# Tuning a minibinder against a Bacillales transcriptional regulator

The starting design is an 85-residue minibinder with three helices, modelled against a transcriptional regulatory protein from Bacillales. The structures and binding effects described here are computed, not measured, and may be mistaken.

Starting design: SEEKRQEIKNRMLEAAKKPLKEFLKKHGVDTPEIIEEQYKILSEKFEEAYKATDSEDELTLSLIFFRVFANFLYELGQKIKEANQ

Target: MNLSTINNQSNEQRSINLGKEFSLALIMFHQTVAERVGLNLTDYKVLGIIPFEGLTAGEIASITGLSTGMVTTVVDRLEKKNFVYRDRDPDDRRKVIIKANFEKIGSELGPYFQSFGQEIGKVVSKYSPAEMEVINDYIRKTTEVFKRETKKIKQK

A model of the two together, with the target as the first chain:
């Protein structure tokens, strides 16, 4: 084993440790934002996946992996805080669609994400386009690892 | 596919029109000219976000455009407050 091989193993471990630190910081940021707007992390996650046209409770359950009973509970809490509302599908009035209240979301979460976005922009600006291509590729590949490993756990 | 990605963007942009109009009406700045101007600006921001991603995942695209619109309304609200001061 030569010095180059030892250094590569040390660099791999440093990257793994950095990834753990990043993941914790990301979780803590979102948890803190959720708490400041009166939501637990589950409610915050569900809110973030609702598109403009809305979703049924069944669709939310399918996307999140939550039980239909849990989805109902989450939606009730979000509606009570005015982050979502229930509407009827104009083509099928028996079909309830859960829609996001974008004005409420913008006013409550906007300050935190505007500040975050500005600071991320400063970080990005320190890298050339070619350097950002490499960084973005790493982020894309590690994102796929998270998705695959999550799917494996759900299939067990 | 690229056609599916474009459809998702266009559908979400169209769905944003009513909440944009209601937001402008609430703040007393909902003339047809202002609504059209702000919708055009929003459309440009959706296009910028679309070009900045190559994702074909509908959930990922929905999250991106959701954030774009929420940020747009927040910034618009800030501009309206500044103009009234």
């Amino acid at each position: 084993m030569n010095l180059s091989t030892i250094n590569n193993q040390s660099n791999e471990q440093r990257s793994i440790n950095l990834g753990k630190e990043f993941s914790l910081a990301l979780i803590m940021f979102h948890q803190t934002v959720a708490e400041r707007v009166g939501l637990n992390l589950t409610d915050y996650k569900v809110l973030g996946i609702i598109p403009f046209e809305g979703l049924t409770a069944g669709e939310i359950a399918s996307i999140t992996g939550l039980s239909t009973g849990m989805v109902t509970t989450v939606v009730d809490r979000l509606e009570k805080k005015n982050f979502v509302y229930r509407d009827r599908d104009p083509d099928d009035r028996r079909k309830v669609i859960i829609k996001a209240n974008f004005e409420k979301i913008g006013s409550e979460l906007g300050p935190y994400f505007q500040s975050f976005g500005q600071e991320i922009g400063k970080v990005v600006s320190k890298y050339s386009p070619a350097e950002m291509e490499v960084i973005n590729d790493y982020i894309r590949k590690t994102t796929e690892v998270f998705k695959r490993e999550t799917k494996k756990i759900k299939q067990k | 596919s690229e056609e599916k990605r474009q459809e998702i963007k266009n559908r979400m942009l169209e769905a944003a029109k009513k909440p944009l109009k209601e937001f402008l009406k609430k703040h007393g700045v909902d003339t047809p000219e202002i609504i059209e101007e702000q919708y055009k600006i929003l459309s440009e921001k959706f296009e910028e976000a679309y070009k900045a991603t190559d994702s074909e995942d509908e959930l990922t695209l929905s999250l991106i455009f959701f954030r774009v619109f929420a940020n747009f309304l927040y910034e618009l609200g800030q501009k309206i407050k500044e103009a009234n001061q």

The binder gathers M12, A15 and A16 of helix 1, F46 of helix 2 and F69 of helix 3 around F52, in a target loop. Helix 3 also lies along a helical target surface that includes I49, F102, I105 and F113. Three salt bridges join binder R11, K26 and D54 to target E53, E103 and R140, respectively.

Each step makes one substitution in the reference, the best binder design so far.

## 1. F69K

How does F69K, in helix 3, change affinity for the target?

Prediction: It probably lowers it.

Binder F69 rests against target F52 and F102. With lysine, the binder cannot be placed reliably, so its new contacts are unknown. A charge is likely unwelcome between two aromatic rings.

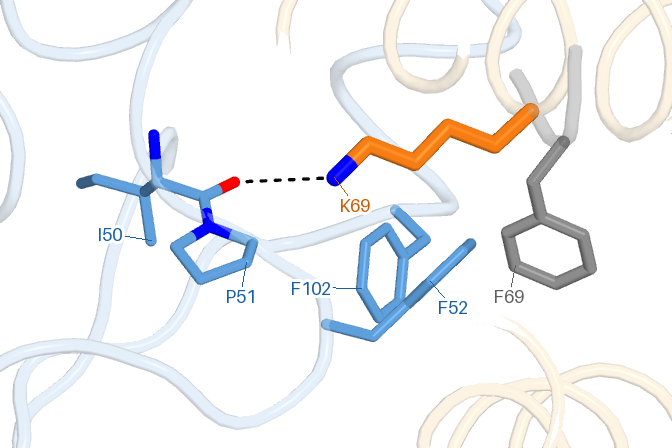
F69K, with the old side chain in gray, the new one in orange and target I50, P51, F52 and F102 in blue. Here and below, any dashes link polar atoms that lie close in one sampled model; a bond that most other predictions lack is treated as absent in the text.

## 2. S62M

Does S62M, in helix 3, leave binding better or worse than in the reference?

Prediction: Worse.

Serine only grazes target P51, and the methionine variant yields no dependable bound arrangement. There may be too little room for a long side chain, though no new contacts are available to confirm this.

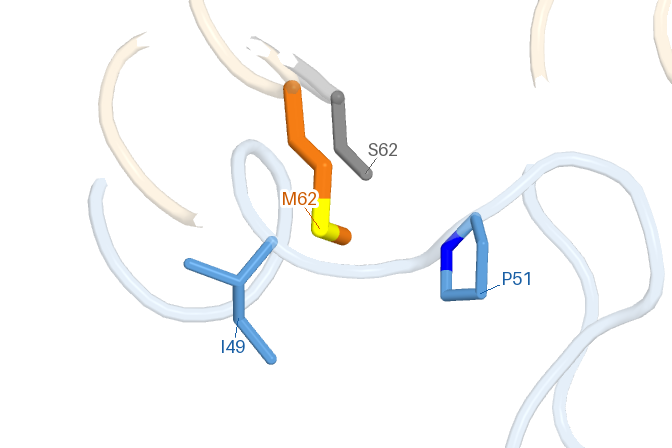
S62M beside target I49 and P51.

## 3. F69M

Is binding better after F69M, or not?

Prediction: Not better; unchanged.

Methionine keeps the ring's contacts with target F52 and F102. Set beside the lysine result, this suggests that the position needs nonpolar bulk, which need not be aromatic. The reference keeps F69.

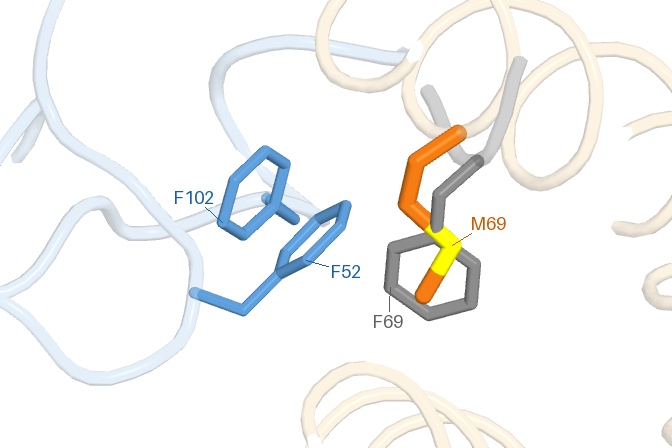
F69M with target F52 and F102.

## 4. R67F

What does R67F, in helix 3, do to affinity?

Prediction: It probably leaves it unchanged.

Both side chains lie against target F113. Arginine offers a long chain and a flat end group, and a phenyl ring may supply a comparable surface. The starting design remains the reference.

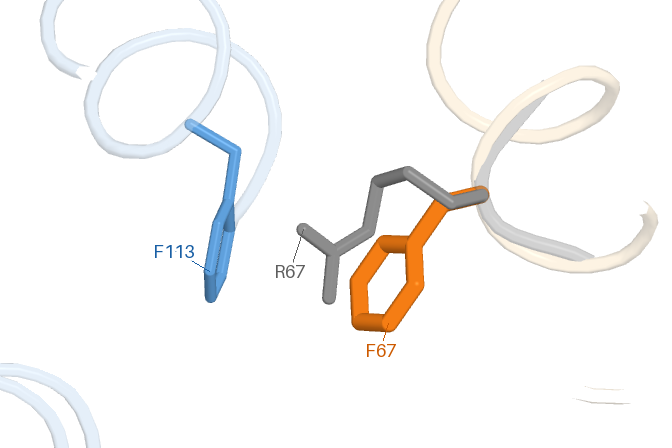
R67F next to target F113.

## 5. F66N

Does the binder hold the target better or worse with F66N, in helix 3?

Prediction: Far better. This variant becomes the reference.

Phenylalanine touches target F102 and I105. Asparagine gives up I105, keeps F102 and forms a hydrogen bond to the backbone of target I50. A loop's backbone can leave polar groups available for pairing, and a small amide plausibly satisfies one that a ring would only cover.

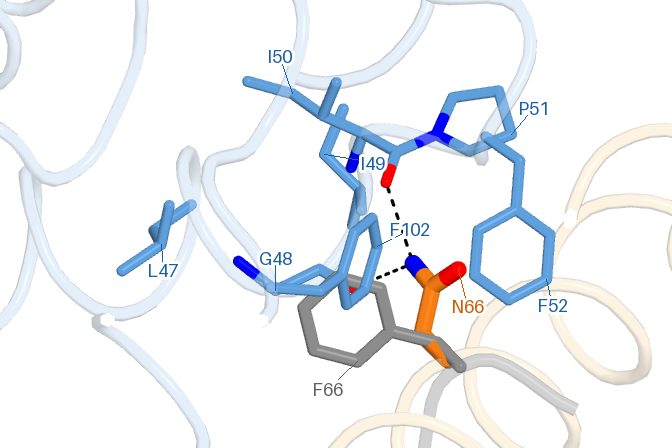
F66N among target L47, G48, I49, I50, P51, F52 and F102.

## 6. N71Y

Does N71Y, in helix 3, improve binding, or not?

Prediction: No, binding stays about the same.

Asparagine scarcely reaches target Q114, whereas tyrosine leans on it and makes a hydrogen bond. The added bond may simply replace one with water, for little net gain. The reference keeps N71.

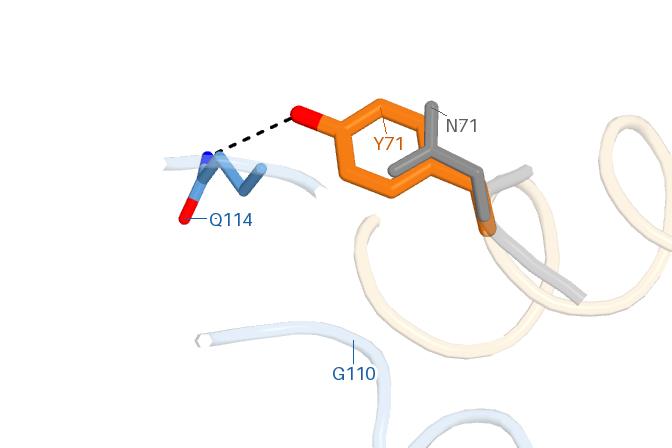
N71Y near target G110 and Q114.

## 7. Y74M

How does affinity respond to Y74M, in helix 3?

Prediction: It probably stays where it is.

Either residue covers target G106, G110, P111 and Q114. Glycines leave a helix surface open to a neighbor's side chain, and covering this patch seems to need neither the ring nor its hydroxyl. Binder Y74 stays.

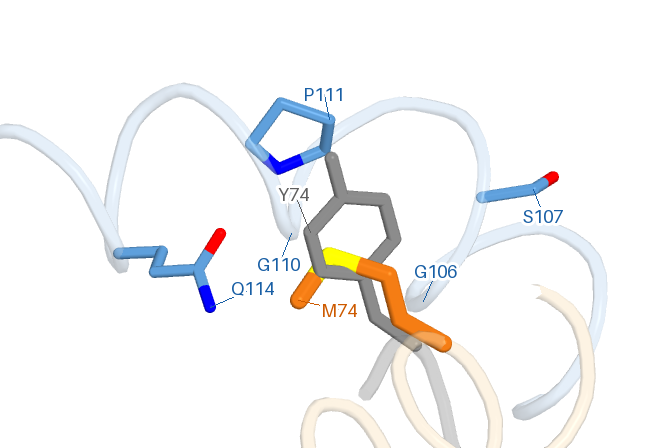
Y74M against target G106, S107, G110, P111 and Q114.

## 8. R67M

Is binding better or worse than in the reference after R67M?

Prediction: Neither; it looks about equal.

Methionine preserves the contact with target F113, while binder L63 loses its contact with target I49. As with phenylalanine, the positive charge appears dispensable when F113 is still engaged. The substitution is not carried forward.

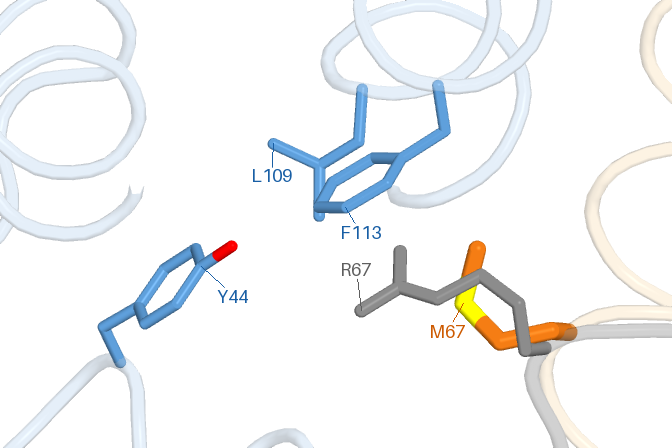
R67M with target Y44, L109 and F113.

## 9. D54E

Is binding better after D54E, in the loop between helices 2 and 3?

Prediction: Not better; unchanged.

Both acids form a salt bridge with target R140. The pairing apparently accommodates an extra methylene group without profiting from it, and the reference keeps D54.

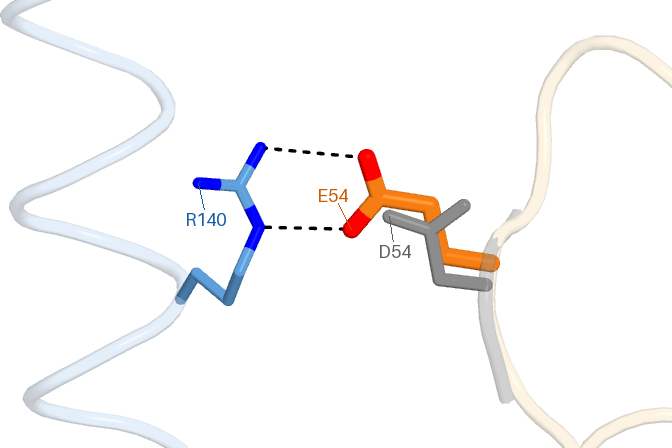
D54E beside target R140.

## 10. A70N

How does A70N, in helix 3, change affinity?

Prediction: It probably lowers it.

Alanine lightly brushes target F102, I105 and G106. Asparagine settles against F102, and binder N66 gains a contact with target P51 and a hydrogen bond to the backbone of target F52. These gains do not explain the decline. One possibility is that the new amide sheds water in a nonpolar site without finding a polar partner.

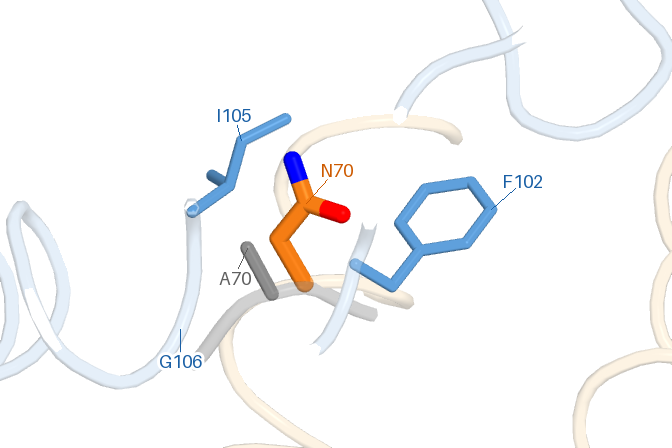
A70N facing target F102, I105 and G106.

## 11. A52L

With A52L, in helix 2, does the binder hold the target more or less tightly than the reference does?

Prediction: Neither; the two designs look about equal.

Neither residue holds a lasting contact with the target, so the extra bulk probably has nothing to engage. Binder L73 picks up a contact with target E103, without evident benefit. The reference is unchanged.

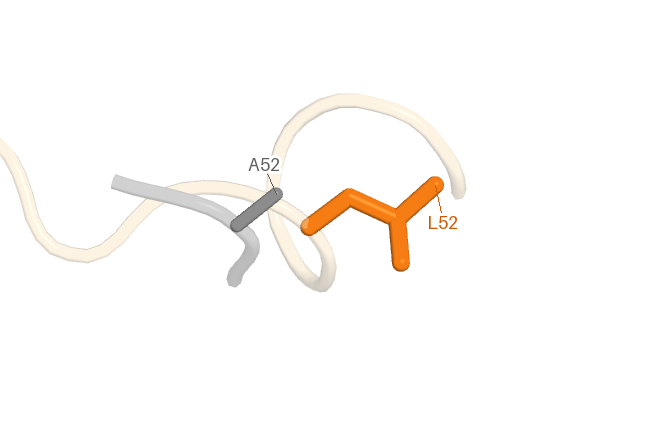
A52L on the binder, with no target residue close enough to be drawn.

## 12. N66E

Is binding better with N66E, or not?

Prediction: It is not; binding is worse.

Glutamate keeps the contact with target F102 and adds P51, but loses the hydrogen bond to the backbone of target I50. It is longer than asparagine and, when charged, cannot donate a hydrogen bond. Either difference could spoil the fit, and binder N66 stays.

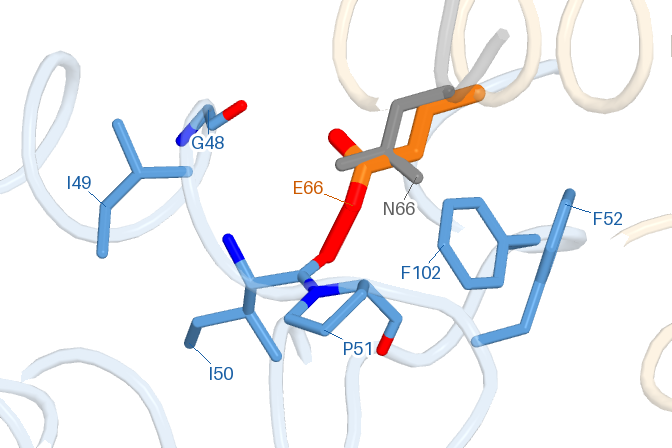
N66E among target G48, I49, I50, P51, F52 and F102.

## 13. D57A

What happens to affinity with D57A, in the loop before helix 3?

Prediction: Probably nothing changes.

Neither aspartate nor alanine engages the target consistently, so removing this charge seems to cost the interface little. The reference keeps D57.

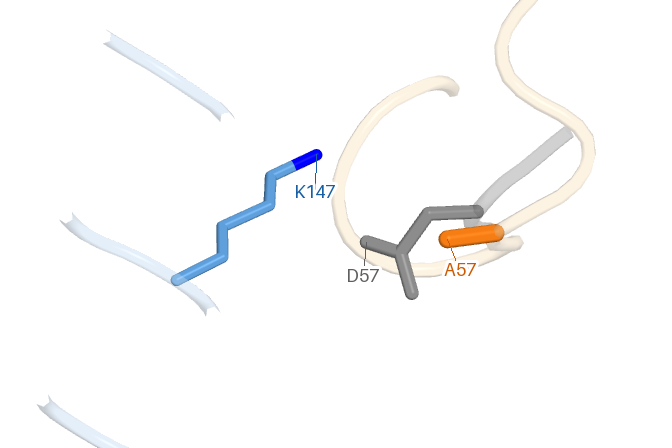
D57A near target K147.

## 14. P19I

Does P19I, in helix 1, leave binding better or worse?

Prediction: Far better. P19I joins F66N in the reference.

Proline makes no stable target contact, while isoleucine reaches both F52 and F102 of the target. Elsewhere, binder F65 now meets target F52, and binder H27 hydrogen-bonds to target E103. The branched hydrocarbon likely fills out the cluster around the two rings. Removing proline may also make the helix more regular, but the two effects cannot be separated here.

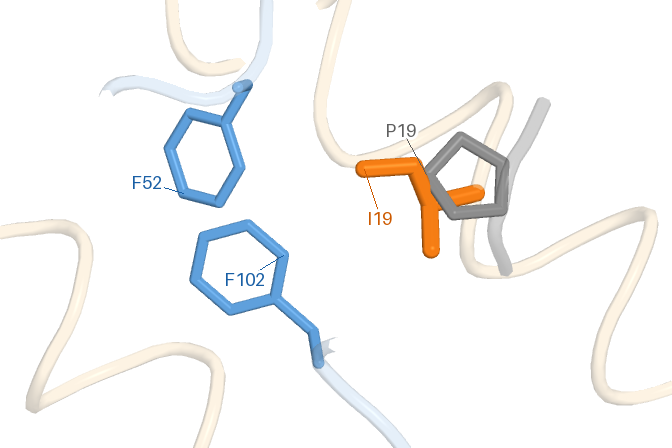
P19I with target F52 and F102.

## 15. R67L

Does binding improve after R67L, or not?

Prediction: No, it is far worse.

Leucine loses arginine's hold on target F113 and finds no steady replacement. Binder I19 also parts from target F102, and binder F65 from target F52, although binder E75 gains a hydrogen bond to target Q114. Phenylalanine and methionine both reach F113 and are tolerated in earlier references, so leucine's shorter, branched shape is a likelier cause than the missing charge.

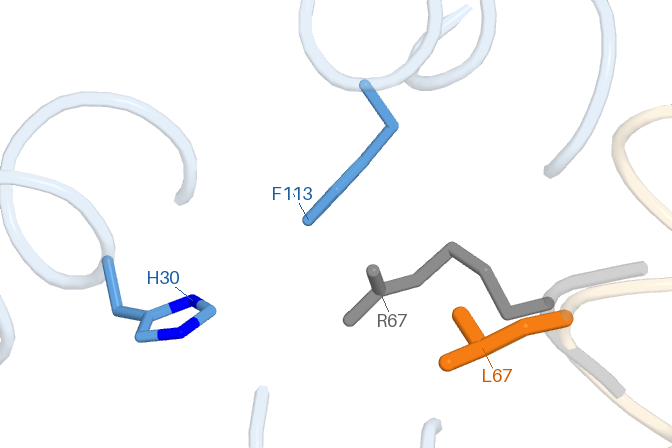
R67L near target H30 and F113.

## 16. F46W

How does F46W, in helix 2, affect affinity?

Prediction: It probably lowers it.

Tryptophan touches target F52, as phenylalanine does. However, binder F65 loses its contact with that ring, and binder A15 loses one with target E53. The larger indole may crowd a site that is already well filled.

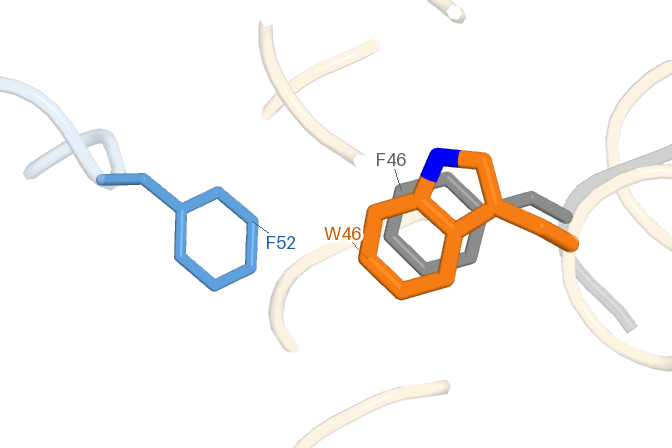
F46W beside target F52.

## 17. A70I

With A70I, is binding better or worse than in the reference?

Prediction: Better. The reference now carries A70I as well.

Alanine only skims target I105 and G106, whereas isoleucine fits against target F102, I105 and F113. Binder R11 gains packing with target E53, while binder N66 loses a hydrogen bond to the backbone of target G48. Since the similarly sized asparagine fares worse than alanine, this site seems to reward added bulk when it is nonpolar.

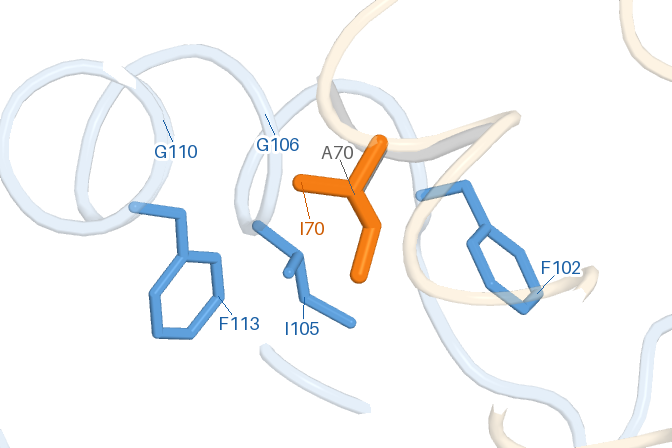
A70I among target F102, I105, G106, G110 and F113.

## 18. N66F

Is binding better after N66F, which restores the starting residue?

Prediction: No, it is far worse.

The ring keeps target F102 and regains I105, but gives up the hydrogen bond to the backbone of target I50. Binder L59 also loses contact with target I63. The result mirrors step 5 and supports the view that a small polar partner for the loop is worth more here than extra hydrophobic surface.

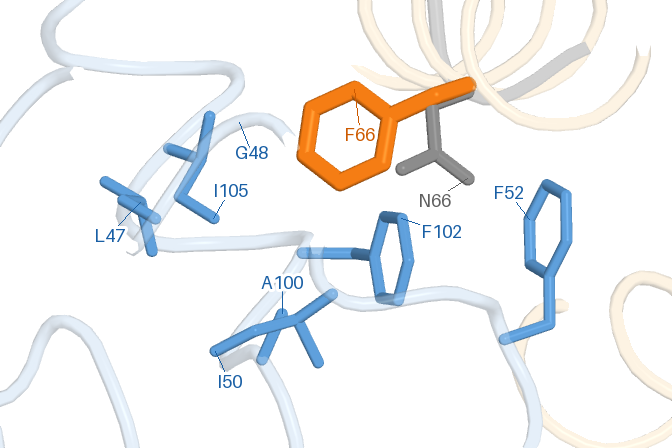
N66F with target L47, G48, I50, F52, A100, F102 and I105.

## The resulting design

The best design is the reference from step 17, carrying P19I, F66N and A70I. It is predicted to bind far better than the start, and its interface is modelled with confidence.

Final design: SEEKRQEIKNRMLEAAKKILKEFLKKHGVDTPEIIEEQYKILSEKFEEAYKATDSEDELTLSLIFNRVFINFLYELGQKIKEANQ

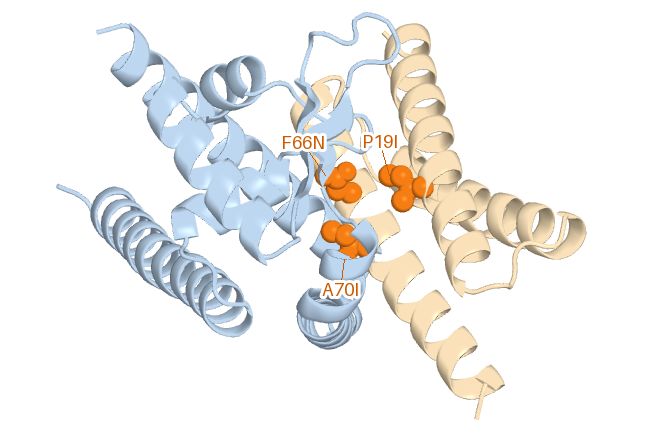
The whole final complex, with the target in pale blue, the binder in pale orange and the side chains that differ from the start as orange spheres.

## What this target wants from a binder

The predictions favor close nonpolar packing around target F52 and F102. Binder I19 and F69 each touch both rings, supported by M12, A15, A16, F46, F65 and L73, and methionine can stand in at position 69. Binder I70 extends this packing to target I105 and F113.

At binder position 66, they favor asparagine, whose short amide bonds to the backbone of target I50. Position 67 appears to need a side chain that reaches target F113, as arginine, phenylalanine and methionine do. At position 74, tyrosine or methionine covers the patch around target G106 and G110. Polar contacts complete the interface, pairing binder R11 with target E53, binder K26 and H27 with target E103, and binder E75 with target Q114.

The substitutions tried at binder positions 52, 54, 57 and 71 bring no predicted gain. The predictions argue against lysine at 69, asparagine at 70, glutamate at 66, and the extra bulk of methionine at 62 or tryptophan at 46, and most strongly against phenylalanine at 66 and leucine at 67.